# Nanobody Design Against CorA: A Review of the Interface

The surface this binder covers is mixed: a mostly greasy helical stretch runs into a polar loop carrying an acidic residue, with a basic residue off to one side. It belongs to the magnesium and cobalt transport protein CorA from Verrucomicrobiota, and the binder is a nanobody. Every structure and outcome below was computed by a structure prediction model, not measured, and real binding may differ.

Target sequence: MIRSLAFTTQGRLHTENVETFLMPTLLSDTNLFLWIDLENPTPEESKFVLEELFHFHPLSIEDCVKASPSPKVEEFQPKDDDRFASYLFMVIHAVDYNRKDGVFGTNELNFFLGKNFLVTYHEGTLRSVALTEERAIKGTMHIARARSCGAQSSRCHRGQLQTGAG

Starting nanobody sequence: QVQLVESGGGLVQAGGSLRLSCAASGSVNSSWIYGWYRQAPGKQRDFLAVISGDGSTRYADSVKGRFTISRDNAKNTAYLQMNSLKVEDTAVYYCAAGDTRNYDDFYWGQGTQVTVSS

The predicted pose of the binder on its target:
Amino acid sequence: MIRSLAFTTQGRLHTENVETFLMPTLLSDTNLFLWIDLENPTPEESKFVLEELFHFHPLSIEDCVKASPSPKVEEFQPKDDDRFASYLFMVIHAVDYNRKDGVFGTNELNFFLGKNFLVTYHEGTLRSVALTEERAIKGTMHIARARSCGAQSSRCHRGQLQTGAG
Amino acid sequence: QVQLVESGGGLVQAGGSLRLSCAASGSVNSSWIYGWYRQAPGKQRDFLAVISGDGSTRYADSVKGRFTISRDNAKNTAYLQMNSLKVEDTAVYYCAAGDTRNYDDFYWGQGTQVTVSS
Repeated sequence: MIRSLAFTTQGRLHTENVETFLMPTLLSDTNLFLWIDLENPTPEESKFVLEELFHFHPLSIEDCVKASPSPKVEEFQPKDDDRFASYLFMVIHAVDYNRKDGVFGTNELNFFLGKNFLVTYHEGTLRSVALTEERAIKGTMHIARARSCGAQSSRCHRGQLQTGAG
Repeated sequence: QVQLVESGGGLVQAGGSLRLSCAASGSVNSSWIYGWYRQAPGKQRDFLAVISGDGSTRYADSVKGRFTISRDNAKNTAYLQMNSLKVEDTAVYYCAAGDTRNYDDFYWGQGTQVTVSS
């Protein structure tokens, strides 16, 4: 499933659930911040967003779609042949409180964070992502503008870079 | 209040060229972003090209190298130069535009028919 939210530079919701044919246009508008959430995406949905829309580096796409046991943060800067804008790729493990197995589990959450975009990728429903989207729609959350950073990603967020923040 | 009017559509033979125009009227300026889209019968609307206020462009892979988007800010007009046309380019072509500094919704034209015959 693909969900999308577009925000103004002032953090106000501009548009939600943009038609896929408009996503390239909104992404080209640097006065908007585009959050695209991939929840249980089909292979076709993953290809459209990760490859066709953003042209993300193959290594980060591979790490995103395959299970990764370890958290990571990697910076991707485009070279002459690359079609992607600069981004941070992050993997975290969010706590899942809805499991019935008597043990709290974790789910992998992948982020592609660029200057004017955030792409989130996760299998299954993450309550923290759903709540963050709901709060953004209602205008009750802080929307941090993404900034390019080196290998020091922990210093580049504005307290809202992780969707699991409660 | 902004209105967009597309023109330049019509019938053309495969391999031919057409130039579409999208004239904007009303309160427009150089910060506007313009986009071209098309919809063939029974298909979803497709992105073709966009040009930002600073002149930056982006193209769908299906038209890159054949289509060129441009703009003339003195005339408040965007253009789509379409070369090497194919029968599969047959569609209604739509222009959309918006003022990114004011975060307004995009305005849409009525569309112009392009038909490419073999």

Residues are numbered sequentially along each chain shown. In the starting model, the binder's framework residues Tyr37, Arg45, Phe47 and Trp108 lay on target Phe21, with Tyr37 and Trp108 also reaching Leu22. Binder Asp61 formed a salt bridge with target Arg83. The CDRs reached target Thr8, Thr25, Leu26, Ser28 and Asp29. This design was the first baseline.

## 1. R58T and D104S

Arg58, in CDR2, lay against target Pro24 and its side chain hydrogen-bonded to the backbone of target Leu53. Asp104, in CDR3, only grazed target His14.

So here's the deal with the R58T and D104S variant: it was predicted to bind the target better, and it became the baseline. Thr58 kept only a slight contact with target Ser28, and Ser104 had no lasting one. The gain may have come from losing a charge at Asp104, but the contacts do not settle it.

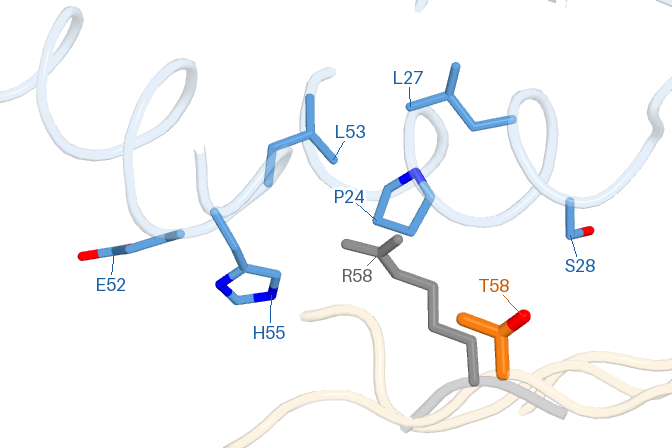
Close-up of R58T near target Pro24, Ser28 and Leu53, with the old side chain in gray, the new one in orange and the target's residues in blue. Each close-up shows one of several predicted models, with close polar atoms joined by dashes; some don't hold up in repeat predictions, and the text doesn't count them.

## 2. T58Q and Y103H

Thr58 touched target Ser28 lightly. Tyr103, in CDR3, now hydrogen-bonded to target His14 through its backbone and lay against His14 and Leu22.

It was T58Q and Y103H that were being evaluated, and the resulting binder was predicted to be far looser than the baseline, which stayed in place. The model gave no reliable placement, so no new contacts can be read. Histidine's smaller, more polar ring may have suited Leu22 less well.

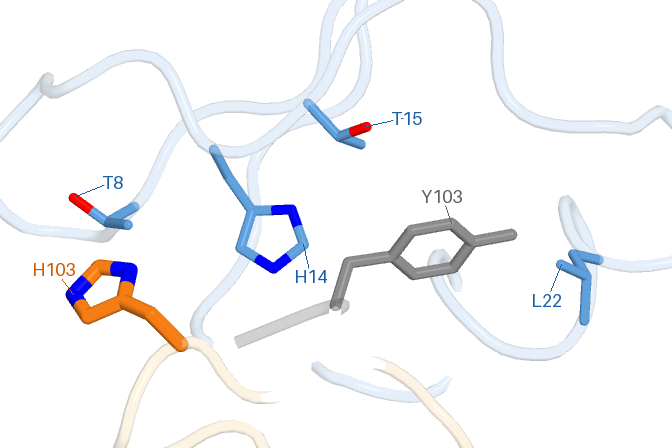
Close-up of Y103H, laid onto the earlier design's pose, with target Thr8, His14, Thr15 and Leu22.

## 3. T100S and F106Y

Both residues sit in CDR3. Thr100 hydrogen-bonded to target Asp29, made a backbone hydrogen bond to His14, and lay against Leu26 and Asp29. Phe106 lightly met target Leu22 and Thr25.

The predicted grip of the T100S and F106Y variant on the target was far looser than before, and the baseline was kept. Its placement could not be trusted. One possible reason is that tyrosine's added hydroxyl was unwelcome beside Leu22.

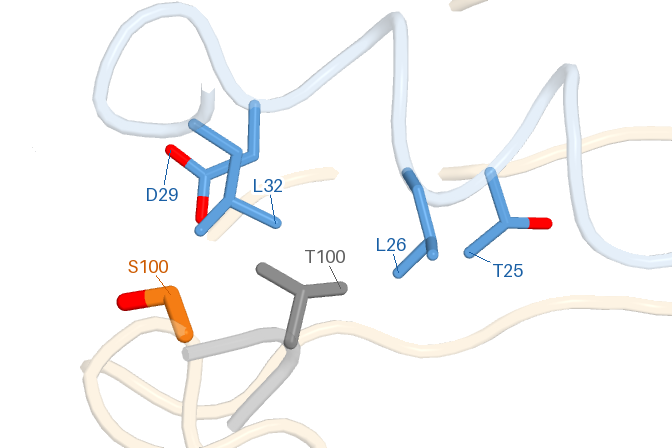
Close-up of T100S, laid onto the earlier design's pose, with target Thr25, Leu26, Asp29 and Leu32.

## 4. G98L and N102E

In CDR3, Gly98 had no lasting contact with the target, and Asn102 only brushed target His14.

So here's the deal with the G98L and N102E variant: it was predicted to bind the target better, and both mutations were carried forward. Leu98 now lay against target His14, while Glu102 and the neighboring Asp99 each made a backbone hydrogen bond to that residue. Leucine probably helped by supplying a nonpolar side chain where glycine had none, though the two mutations were not separated.

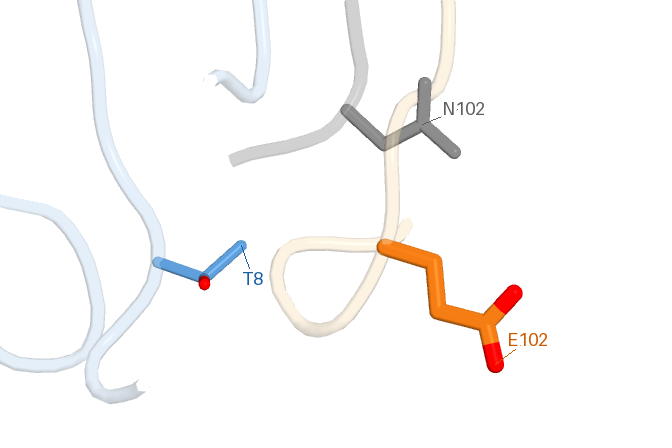
Close-up of N102E near target Thr8, with the old binder laid onto the new pose.

## 5. D99N and T100D

Asp99 held target His14 through a backbone hydrogen bond. Thr100 hydrogen-bonded to target Asp29 and lay against Asp29 and Leu32.

It was D99N and T100D that were being evaluated, and the resulting binder was predicted to be far looser than the baseline, which was unchanged. No dependable pose emerged. Asp100 would have brought a second negative charge towards Asp29, a likely source of repulsion.

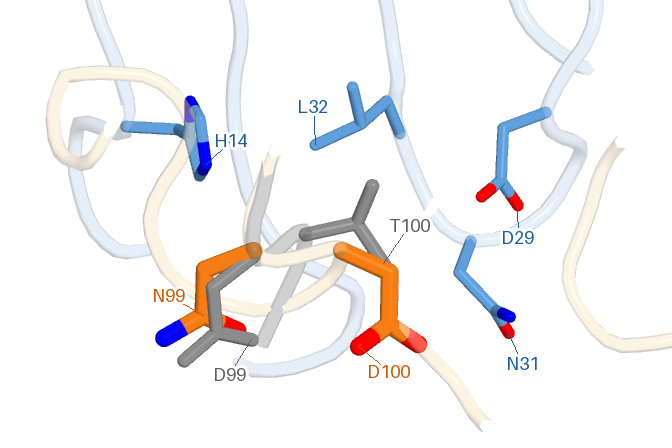
Close-up of T100D and D99N, laid onto the earlier design's pose, with target His14, Asp29, Asn31 and Leu32.

## 6. I33P and D54S

Ile33, in CDR1, lay against target Thr25 and Asp29. Asp54, in CDR2, had no lasting contact.

The predicted grip of the I33P and D54S variant on the target was tighter than before, and it became the baseline. Pro33 met target Thr25 and Thr30, Ser54 hydrogen-bonded to Asp29, and Leu98 moved from His14 to Thr25 and Leu26. Removing a negative charge near Asp29 probably helped, although proline's share is unknown.

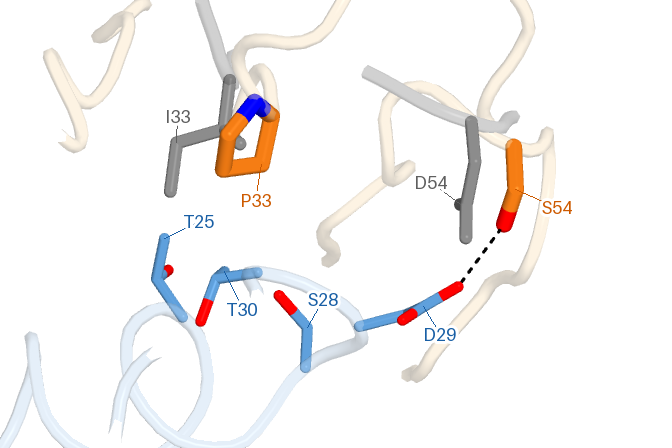
Close-up of I33P and D54S with target Thr25, Ser28, Asp29 and Thr30.

## 7. V50H and R101Q

Val50, in CDR2, lay against target Thr25 and Ser28. Arg101, in CDR3, made slight contact with Thr8 and His14.

So here's the deal with the V50H and R101Q variant: it was predicted to bind the target far worse, and the baseline held. His50 met the same two residues, and Gln101 gained a backbone hydrogen bond to target Arg12. The pose shifted, however, and Pro33 lost Thr25 and Thr30. Histidine's greater bulk may have forced the shift.

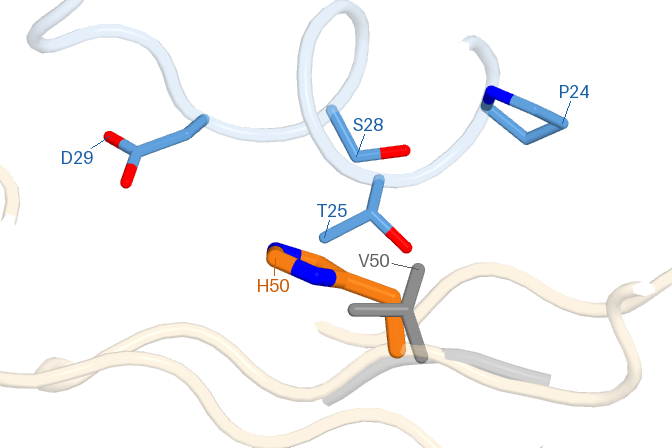
Close-up of V50H with target Pro24, Thr25, Ser28 and Asp29.

## 8. L98N and D99H

Leu98 lay against target Thr25 and Leu26, and Asp99 made its backbone hydrogen bond to His14.

It was L98N and D99H that were being evaluated, and the resulting binder was predicted to be far looser than the baseline, which remained. The model did not settle on a pose. Polar asparagine was probably a poor replacement for leucine beside Leu26.

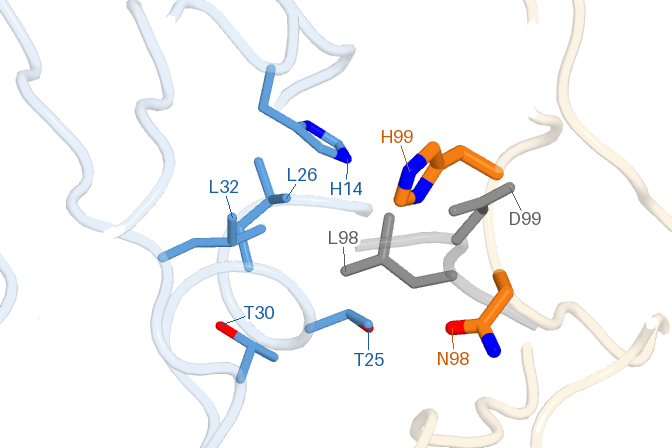
Close-up of L98N and D99H, laid onto the earlier design's pose, with target His14, Thr25, Leu26, Thr30 and Leu32.

## 9. L98W and Y103E

Leu98 met target Thr25 and Leu26. Since variant 6, Tyr103 had been paired backbone to backbone with target Leu13 and His14. It also lay against Leu13, Thr140, Met141 and Ala144, and its side chain hydrogen-bonded to the backbone of Thr140 and Met141.

The predicted grip of the L98W and Y103E variant on the target was far looser than before, so the baseline stood. Trp98 kept Thr25 but not Leu26, and Glu103 only grazed Leu13 and His14. Charged glutamate probably could not replace tyrosine's ring against Leu13 and Met141.

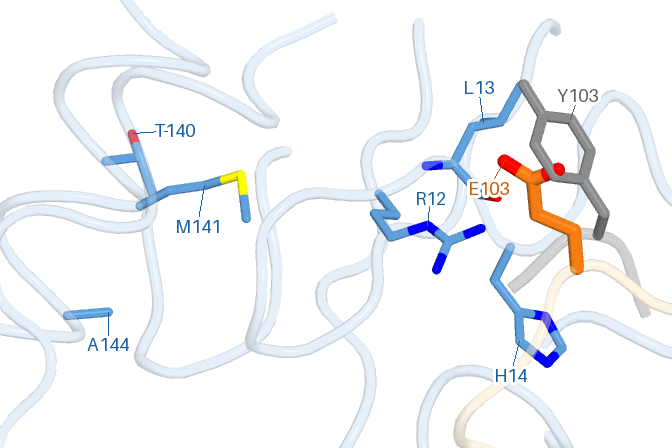
Close-up of Y103E with target Arg12, Leu13, His14, Thr140, Met141 and Ala144.

## 10. E102D and Y103W

Glu102 formed salt bridges with target Arg12 and Arg147, and Tyr103 had the broad contacts just described.

So here's the deal with the E102D and Y103W variant: it was predicted to bind the target far worse, leaving the baseline as it was. Asp102 kept Arg12 but lost Arg147, and Trp103 only skimmed Leu13 and His14. Aspartate's shorter side chain may explain the lost salt bridge.

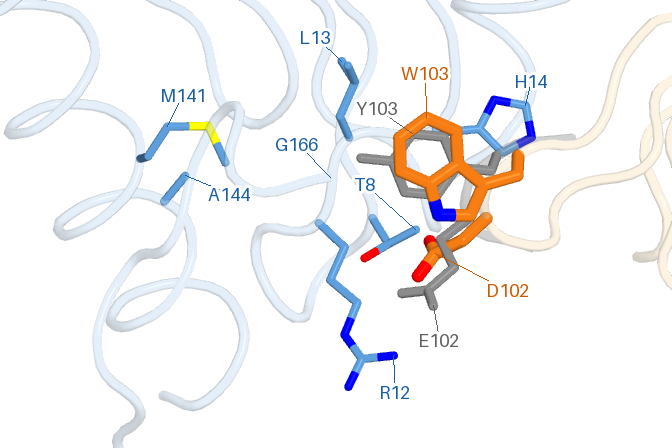
Close-up of Y103W and E102D with target Arg12, Leu13, His14, Met141 and Ala144.

## 11. T100L and F106Y

In the baseline, Thr100 had only light contact with target Thr8, His14, Thr30 and Leu32. Phe106 lay against Leu22, Thr25 and Leu26.

It was T100L and F106Y that were being evaluated, and the resulting binder was predicted to be far looser than the baseline, which was retained. The pose was unreliable. Tyrosine's extra polarity between two leucines is a plausible cause, but T100L may have contributed.

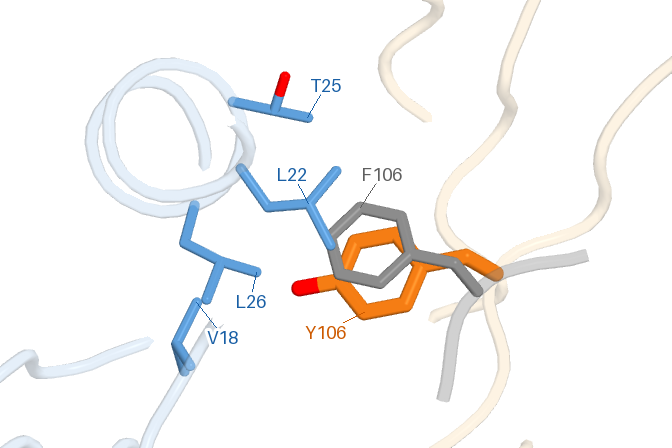
Close-up of F106Y with target Val18, Leu22, Thr25 and Leu26.

## 12. D99T and Y103Q

Asp99 contributed its backbone hydrogen bond to target His14, and Tyr103 its broad contacts from Leu13 to Ala144.

The predicted grip of the D99T and Y103Q variant on the target was far looser than before, and the baseline did not change. No trustworthy contacts remained to compare. Glutamine has no aromatic ring to cover Leu13 and Met141, which may have mattered.

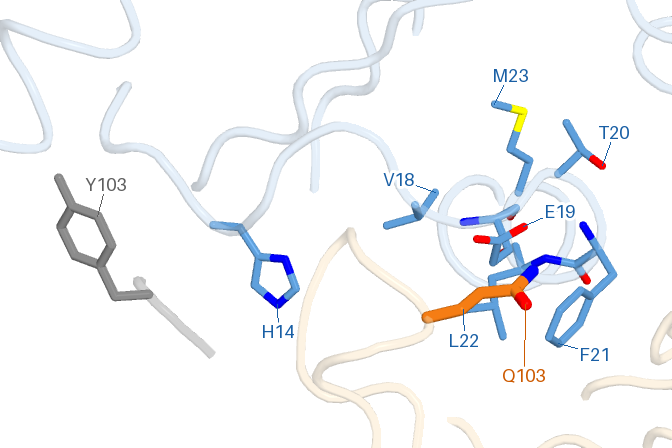
Close-up of Y103Q, laid onto the earlier design's pose, with target His14, Phe21 and Leu22 among the residues drawn.

## 13. Y103N and F106Q

Tyr103 covered target Leu13, Thr140, Met141 and Ala144, while Phe106 covered Leu22, Thr25 and Leu26.

So here's the deal with the Y103N and F106Q variant: it was predicted to bind the target far worse, and the baseline was kept. The model offered no firm placement. Two aromatic side chains had given way to polar ones, probably at the cost of nonpolar contact.

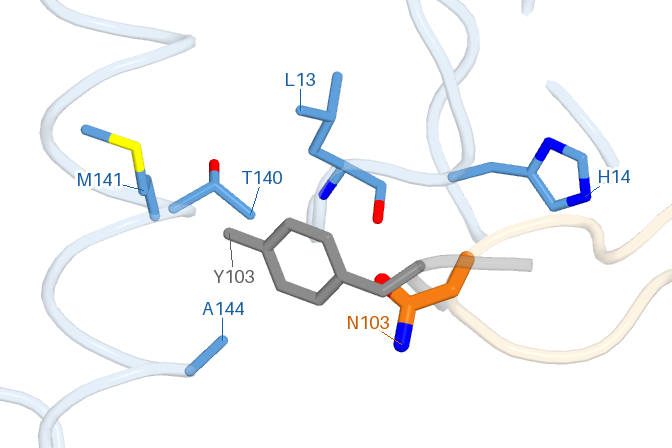
Close-up of Y103N, laid onto the earlier design's pose, with target Leu13, His14, Thr140, Met141 and Ala144.

## 14. V50F and S104R

Val50 lay against target Thr25 and Ser28, and Ser104 was paired backbone to backbone with His14.

It was V50F and S104R that were being evaluated, and the resulting binder was predicted to be far looser than the baseline, which stayed. Arg104 gained a salt bridge with target Asp29 and contact with Leu32, and Phe50 kept its neighbors. Still, the pose shifted and Pro33 lost its contacts, perhaps because both new side chains were larger.

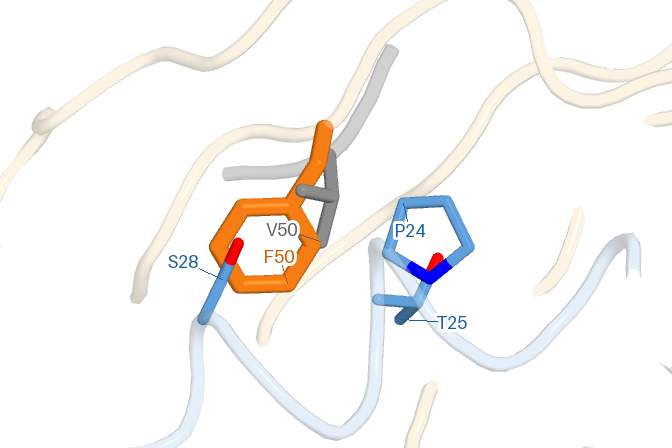
Close-up of V50F with target Pro24, Thr25 and Ser28.

## 15. T100P and Y103Q

Thr100 made light contacts around target His14 and Leu32, and Tyr103 had its full set.

The predicted grip of the T100P and Y103Q variant on the target was looser than before, and the baseline remained. Pro100 also touched lightly. Gln103 kept the backbone pairing with Leu13 and His14 but lost the contacts with Thr140, Met141 and Ala144, probably for want of an aromatic ring.

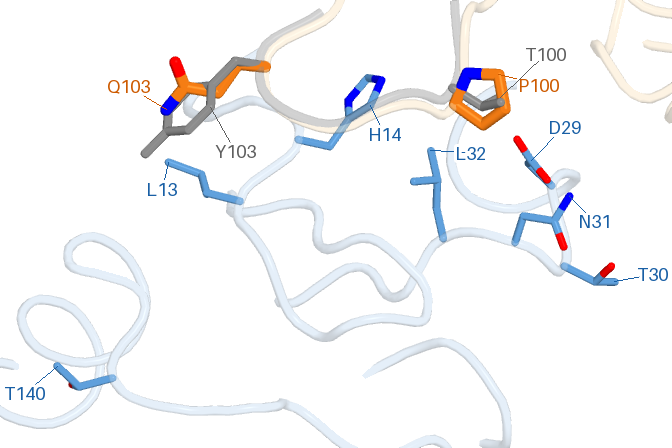
Close-up of Y103Q and T100P with target Leu13, His14, Asp29, Leu32 and Thr140 among the residues drawn.

## 16. S52K and L98Y

Ser52, in CDR2, lay against target Asp29, and Leu98 against Thr25 and Leu26.

So here's the deal with the S52K and L98Y variant: it was predicted to bind the target worse, and it was not carried forward. Lys52 turned to Ser28, while Tyr98 kept Leu26 and hydrogen-bonded to Asp29. The pose shifted and Pro33 lost Thr25 and Thr30, possibly because both replacements were bulkier.

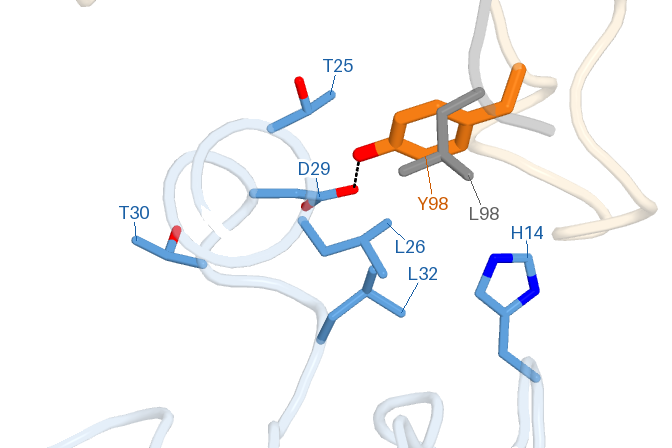
Close-up of L98Y with target His14, Thr25, Leu26, Asp29, Thr30 and Leu32.

## The best design

The best design was variant 6, which carried R58T, D104S, G98L, N102E, I33P and D54S. It was predicted to bind far better than the starting nanobody.

Final nanobody sequence: QVQLVESGGGLVQAGGSLRLSCAASGSVNSSWPYGWYRQAPGKQRDFLAVISGSGSTTYADSVKGRFTISRDNAKNTAYLQMNSLKVEDTAVYYCAALDTREYSDFYWGQGTQVTVSS

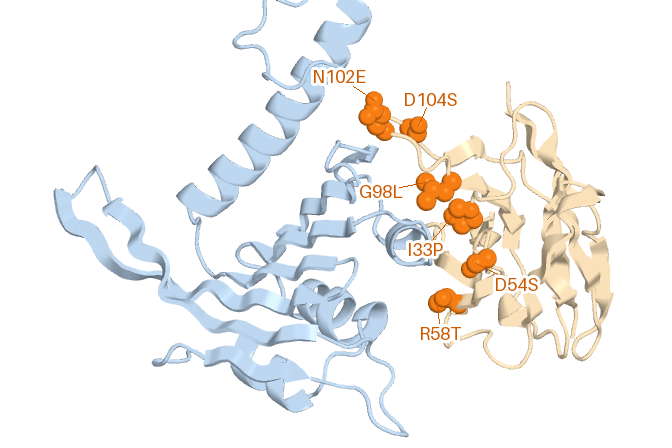
The whole final complex, with the target in pale blue, the binder in pale orange and the side chains that differ from the start as orange spheres.

## What this target wants from a binder

The predictions favored tyrosine at binder position 103, where it reached target Leu13, Thr140, Met141 and Ala144. Histidine, glutamate, tryptophan, glutamine and asparagine all fared worse there, though always alongside a second mutation. Phenylalanine was favored at 106, against Leu22 and Leu26, over tyrosine or glutamine, with the same caution.

Position 98 appeared to want a mid-sized nonpolar side chain: leucine arrived in an improved pair, while pairs with asparagine, tryptophan or tyrosine lost ground. Compact valine was favored at 50 over histidine or phenylalanine. Glutamate at 102 suited target Arg12 and Arg147, and the pair containing shorter aspartate did worse.

Near target Asp29, the predictions favored small, uncharged residues such as Ser54, and advised against adding acids. An added positive charge was no sure remedy, since the pair containing Arg104 lost despite its new salt bridge. Positions 99 and 100 tolerated none of the pairs tried, so Asp99 and Thr100 are best left alone. The framework contacts with Phe21 and the salt bridge from Asp61 to Arg83 were never tested, and keeping them is the cautious choice.